Minibinder design against a viral thiol oxidase

A lone tyrosine stood out in the binding site of this target, a thiol oxidase from a viral metagenome (the sequence may be one domain of it). Around it, helices and loops presented a mixture of hydrophobic, polar and charged side chains. All structures and effects described here were computed, not measured in an experiment.

Target sequence: MKKNVWGPAIWTLFHVLAHKLKDDSFPTIGKPLFYYIIRICNNLPCPDCARHASLFLNKLNPLLLKSKNDLIQTLYVFHNSVNKRTDKPLQPEAILSQYENENIINVFNNFIAVFNTHNNKLLADNLQRKFIIRDFKRWFLNNIQHFTR

Starting binder, 70 residues: QEEFSFSDFATNDKDSLLKFMARFASKQFGIDPEKAEKKLEKQIEKAAKKNGKDSLADIFSAFLDFLDSQ

Structure prediction before any mutation:
């Protein structure tokens, strides 16, 4: 599975989850959502990508995330940190408006479809990724009322 | 809502970007806001001297280096 396929699917999912999260739901599910983002990033198909993502995310204190806007801003800075590391152009904050019109169900289904088809060489890594994706899918569907469509 | 486009990377809106960066470092990395602002200003000045440019992209890049050093 190529990074130019799974990368955009992950970023679209993360930004749309944060944007579509209801403000009043952040105290209930904001931190669990952030921890799922970390778990997905720890299990990226590219080990170097997972290591660098973990280095950024481990510096964050989840107790300091107080609102969905905090999560949105964190994901924006995180995304640009990856852009910088991969020699891609840094994006202005205005680009986040593109996620406002996405349908969260379509974005979720695309993410699952992209991540259910892999050719990872290590069987153990494939099993761990499948477990995390299955766990995330269950959690998301059980909490879908906390997101706007 | 402060908006921020590619055309704005070469603007005089450095103070707004610095405020965002200091607020982010304080809120999400637990860094003292005044300390973060001072260090960021120094790193931005270094980047401007090295590149001969003072674009918003260069400023944001210096911010990312600052966070990485923390």

The starting binder used mainly its first and third helices to meet the target around Tyr76 and Val77. Each step introduced mutations into the current lead, the best binder so far, and was judged against it.

In step 1, F24P was expected to hurt binding. Binder Phe24, in the first helix, had rested on target Gln73, Thr74 and Val77, and the variant could not be placed reliably. Proline probably both removed that packing and disturbed the helix.

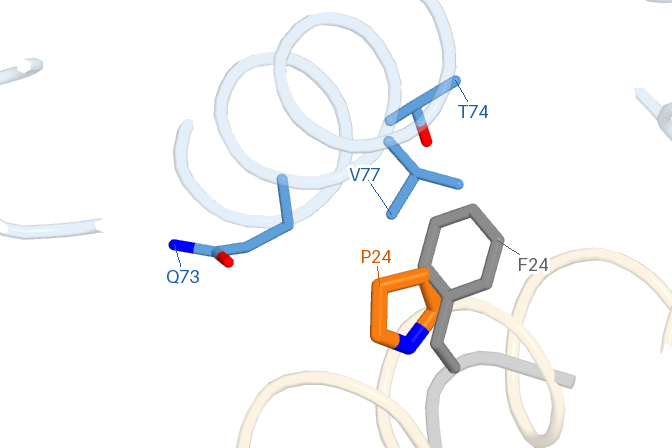
F24P beside target Gln73, Thr74 and Val77, with the old side chain gray, the new one orange and target residues blue. In every panel, a dashed line is a polar contact in that particular model; the text goes by what most predictions agree on, which may be fewer bonds.

Step 2, F24D/L67P/Q70E, was also expected to hurt, and gave no dependable binding pose. Aspartate put a charge in place of the packed Phe24 ring, while proline entered the third helix where the binder's Leu67 backbone had hydrogen-bonded to target Lys59. Either could have been responsible; binder Gln70 had only grazed that lysine.

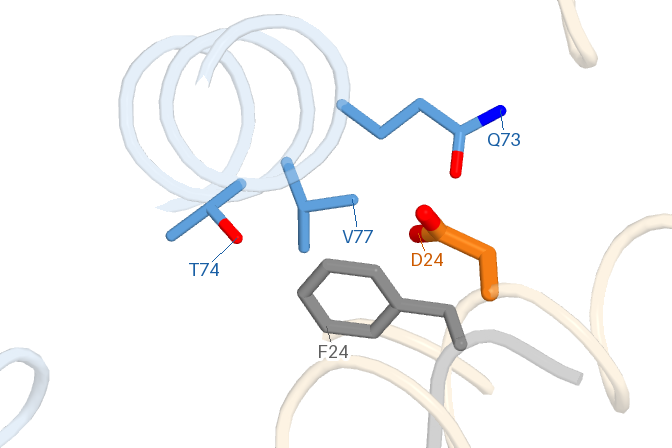
F24D, laid onto the earlier pose, with target Gln73, Thr74 and Val77.

E2K/K27V/L64D came next and was expected to hurt. Binder Lys27 had formed a salt bridge with target Asp70, and binder Leu64 had nestled among target Asn80, Ser81, Lys84 and Leu90, whereas Glu2 had no lasting contact. The variant's position was uncertain, plausibly because valine could not keep the bridge and aspartate was costly to bury.

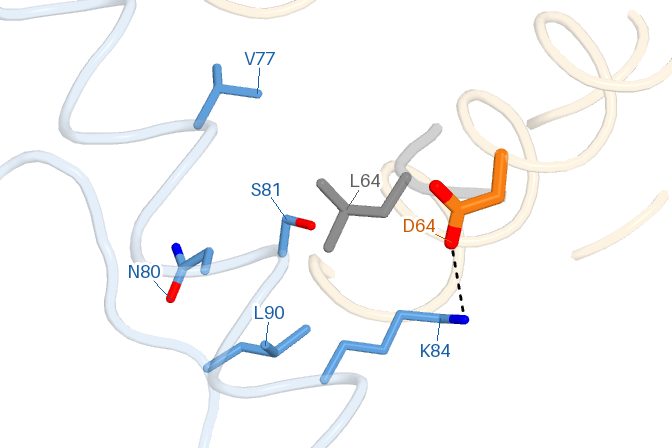
L64D with target Val77, Asn80, Ser81, Lys84 and Leu90.

The S61N/L64M pair of step 4 was expected to hurt as well. It altered two neighbours on the third helix, the packed Leu64 and Ser61, which had hydrogen-bonded to target Lys84. Both substitutions were conservative, yet no reliable complex emerged to show what had gone wrong.

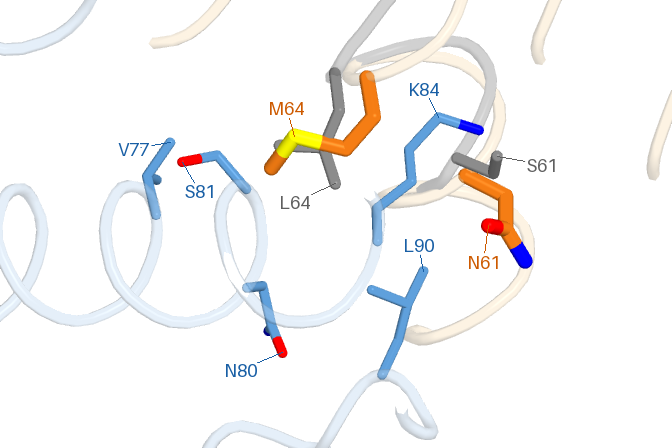
S61N/L64M with target Val77, Asn80, Ser81, Lys84 and Leu90.

A57E, in step 5, was expected to help and became the current lead. Binder Ala57, in the third helix, had hardly reached target Leu90, but glutamate lay against that loop residue and hydrogen-bonded to its backbone. The longer side chain apparently supplied both reach and an acceptor. Elsewhere, binder Phe4 picked up target Ala94, and binder Phe29 lost target Phe56.

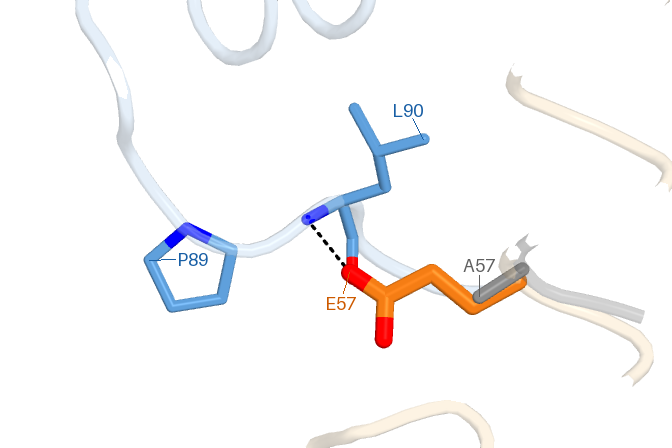
A57E beside target Pro89 and Leu90.

Step 6 introduced A22I/Q28I, which was expected to help, and both mutations were kept. Binder Gln28 had lain against target Leu60; isoleucine packed instead on target Leu65 and Asp70, and binder Phe29 regained target Phe56. A hydrophobic side chain plausibly suited this leucine-rich edge. Position 22 made no regular target contact in either form, but its share could not be separated.

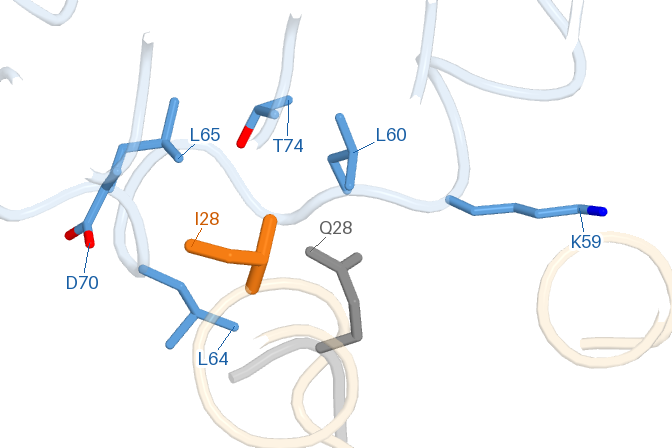
Q28I among target Lys59, Leu60, Leu64, Leu65, Asp70 and Thr74.

F20T/F60V/F63Y was expected to hurt badly in step 7. The three binder phenylalanines had covered the centre of the site: Phe20 on target Gln73, Tyr76 and Val77, Phe60 on Tyr76 and Asn80, and Phe63 on Val77. Shrinking two and adding a hydroxyl to the third left no trustworthy pose, suggesting that this hydrophobic cluster mattered as a group.

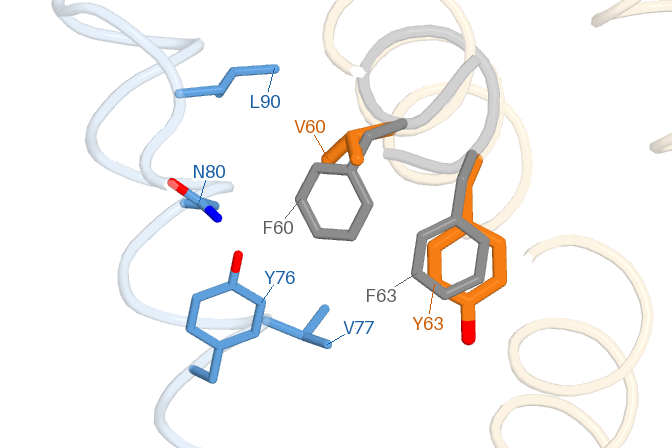
F60V and F63Y with target Tyr76, Val77, Asn80 and Leu90.

In step 8, D58I/F60M/D68E was expected to help, and the variant took over as the current lead. Binder Met60 stayed on target Tyr76 and exchanged Asn80 for Leu90, perhaps because its flexible chain could span two hydrophobic partners. Binder Glu68 kept the backbone hydrogen bond to target Lys59 but moved its salt bridge from that lysine to target Arg85. Position 58 remained off the interface, and backbone hydrogen bonds from binder Ser61 and Leu67 disappeared. No mutation could be credited alone.

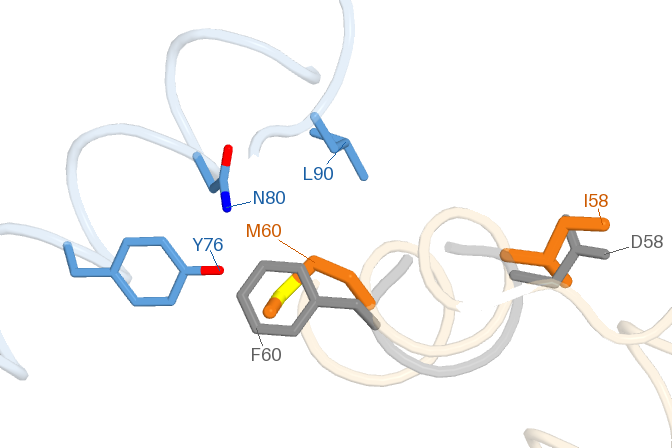
F60M and D58I with target Tyr76, Asn80 and Leu90.

Step 9, F4M/F6G/F20V, was expected to hurt severely. The binder's loop positions 4 and 6 by then had no persistent target contact, before or after mutation. Binder Val20, however, lost the ring's hold on target Gln73, Tyr76 and Val77, the likeliest cause. A restored backbone hydrogen bond between binder Leu67 and target Lys59 did not compensate.

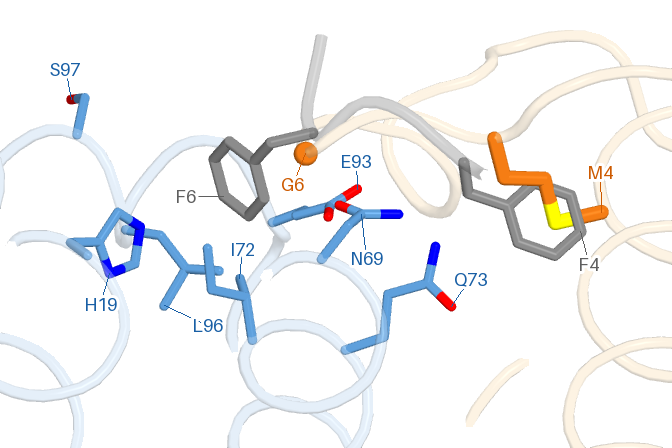
F6G and F4M with target His19, Asn69, Ile72, Gln73, Glu93, Leu96 and Ser97.

D32P, in step 10, was expected to make little difference and was not adopted. Neither aspartate nor proline engaged the target from this binder loop.

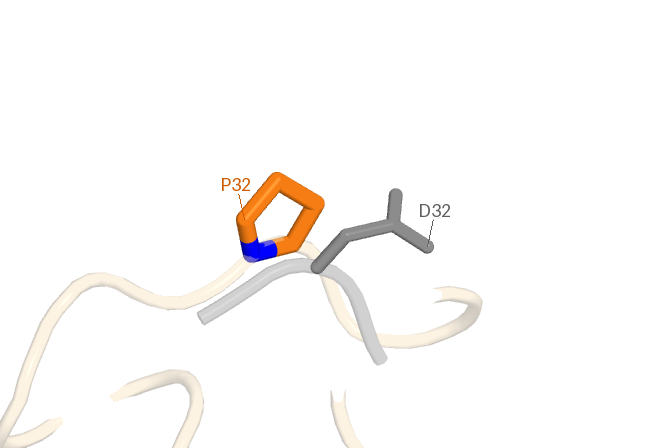
D32P, with no target residue close enough to draw.

The combination in step 11, S5D/E68D, was expected to hurt. Binder position 5 stayed clear of the target, while Asp68 kept its backbone hydrogen bond but switched its salt bridge from target Arg85 back to Lys59. Together with step 8, this suggested that glutamate's extra length allowed a better pairing, although S5D may have contributed.

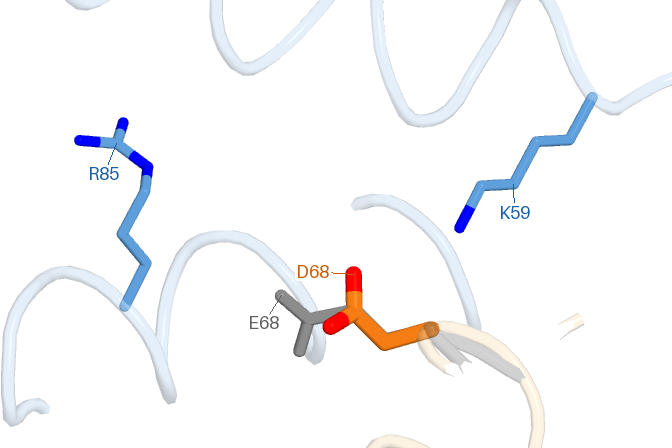
E68D with target Lys59 and Arg85.

F24I/S61G/F63M was expected to hurt greatly in step 12. Binder Ile24 held target Gln73 and Val77 but lost Thr74, binder Gly61 gave up the hydrogen bond to target Lys84, and binder Met63 no longer sat on Val77. A new backbone hydrogen bond between binder Ile28 and target Asn61 did not offset this. Hydrophobicity alone seemed insufficient where the two rings had been.

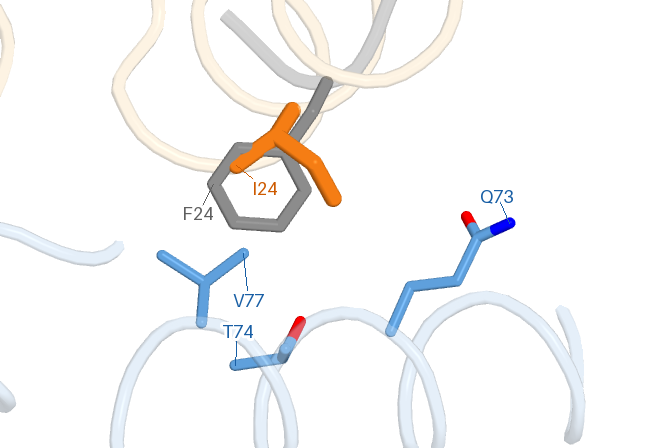
F24I beside target Gln73, Thr74 and Val77.

Step 13, D13E/E37Q, was expected neither to help nor to hurt appreciably, so the current lead stood. Both binder positions, in a loop and the second helix respectively, lacked steady target contacts throughout.

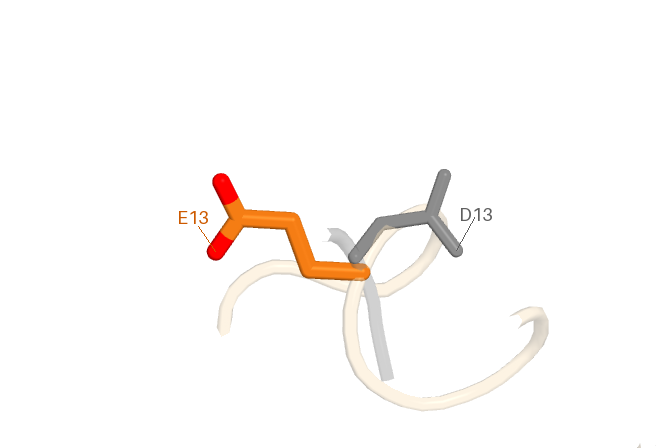
D13E, with no target residue near enough to show.

K27E/E57S/L64M, in step 14, was expected to hurt. Reversing the charge at binder position 27 removed the salt bridge and packing with target Asp70, and binder Ser57 was apparently too short to hold target Leu90. Binder Met64 still packed on target Asn80, Ser81 and Lys84, trading Leu90 for Val77. Methionine could therefore fit, though neither variant containing Met64 was favored.

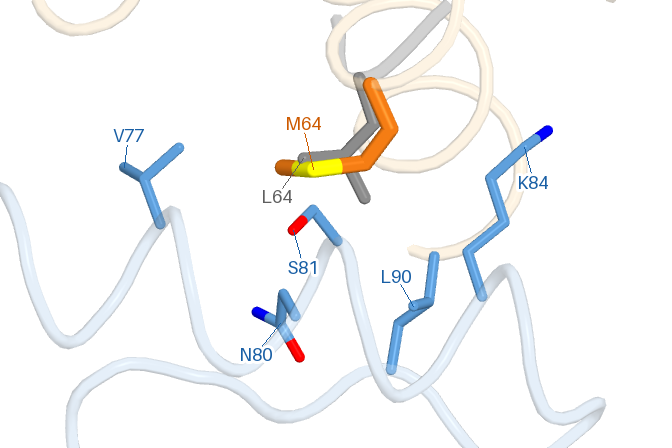
L64M with target Val77, Asn80, Ser81, Lys84 and Leu90.

In step 15, F6W/F20M/E57R was expected to hurt. Binder Trp6 reached the site, packing on target Tyr76, Val77 and Glu93 and hydrogen-bonding to Gln73 and Glu93, and binder Ser7 also bonded to Glu93. But binder Met20 lost its target contacts, and Arg57 lay on target Leu90 without the hydrogen bond. Binder Lys27 and Met60 also stopped packing on target Asp70 and Tyr76, respectively. The new contacts seemed to displace established ones rather than add to them.

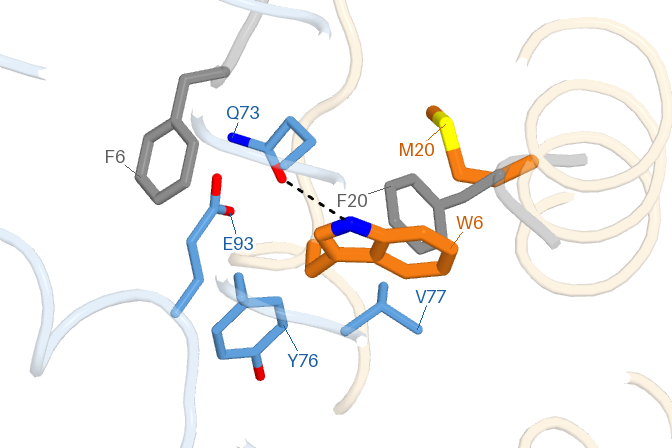
F6W and F20M with target Gln73, Tyr76, Val77 and Glu93, the old binder laid onto the new pose.

Step 16, S61Q/L64S/E68Y, was expected to hurt heavily, and the variant had no convincing placement. It changed the binder's hydrogen-bonding partner for target Lys84, shrank the packed leucine beside it, and removed the charge paired with target Arg85. Together these probably loosened the third helix's grip.

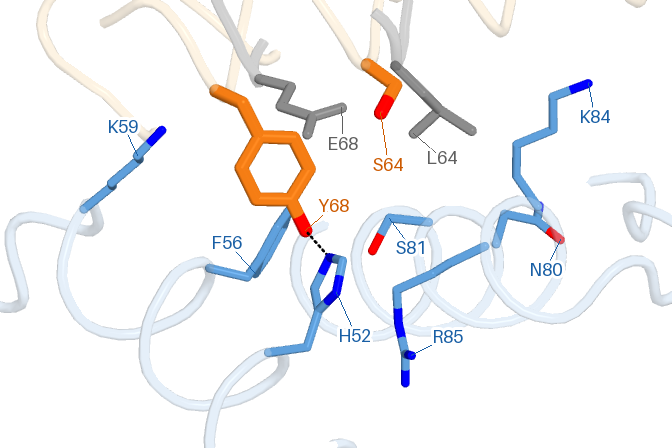
E68Y and L64S with target His52, Phe56, Lys59, Asn80, Ser81, Lys84 and Arg85.

The best design was that of step 8, carrying A22I/Q28I/A57E/D58I/F60M/D68E. Its predicted binding was far better than that of the starting binder, and its interface was modelled with confidence.

Final binder: QEEFSFSDFATNDKDSLLKFMIRFASKIFGIDPEKAEKKLEKQIEKAAKKNGKDSLEIIMSAFLDFLESQ

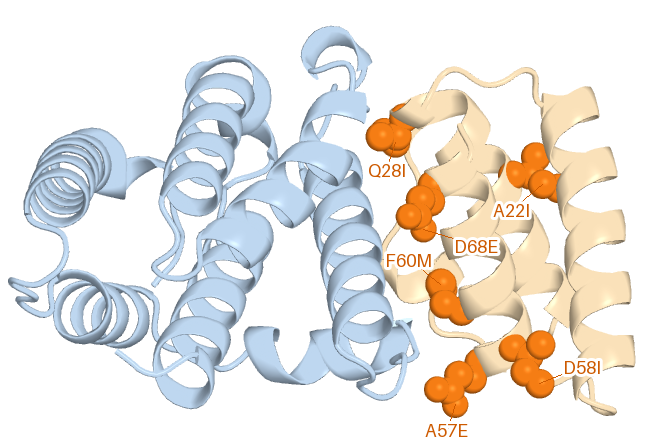
The final complex, with the target pale blue, the binder pale orange and side chains that differ from the start as orange spheres.

Overall, the predictions favored a hydrophobic centre over target Gln73, Thr74, Tyr76 and Val77, built from phenylalanines at binder positions 20, 24 and 63 and a methionine at 60. They also favored leucine at binder position 64, among target Asn80, Ser81, Lys84 and Leu90, and isoleucine at 28, against target Leu65. Around the rim, the favored design paired binder Lys27 with target Asp70, Glu57 with the backbone of target Leu90, Ser61 and Asp65 with target Lys84, and Glu68 with target Arg85.

The predictions argued against proline in the contacting helices, small or charged residues at the central packing positions, non-aromatic replacements at 20 and 24, and shortening or reversing the rim charges. Only F24P and A57E isolated an interface position, so the other preferences were inferred from mutations made together.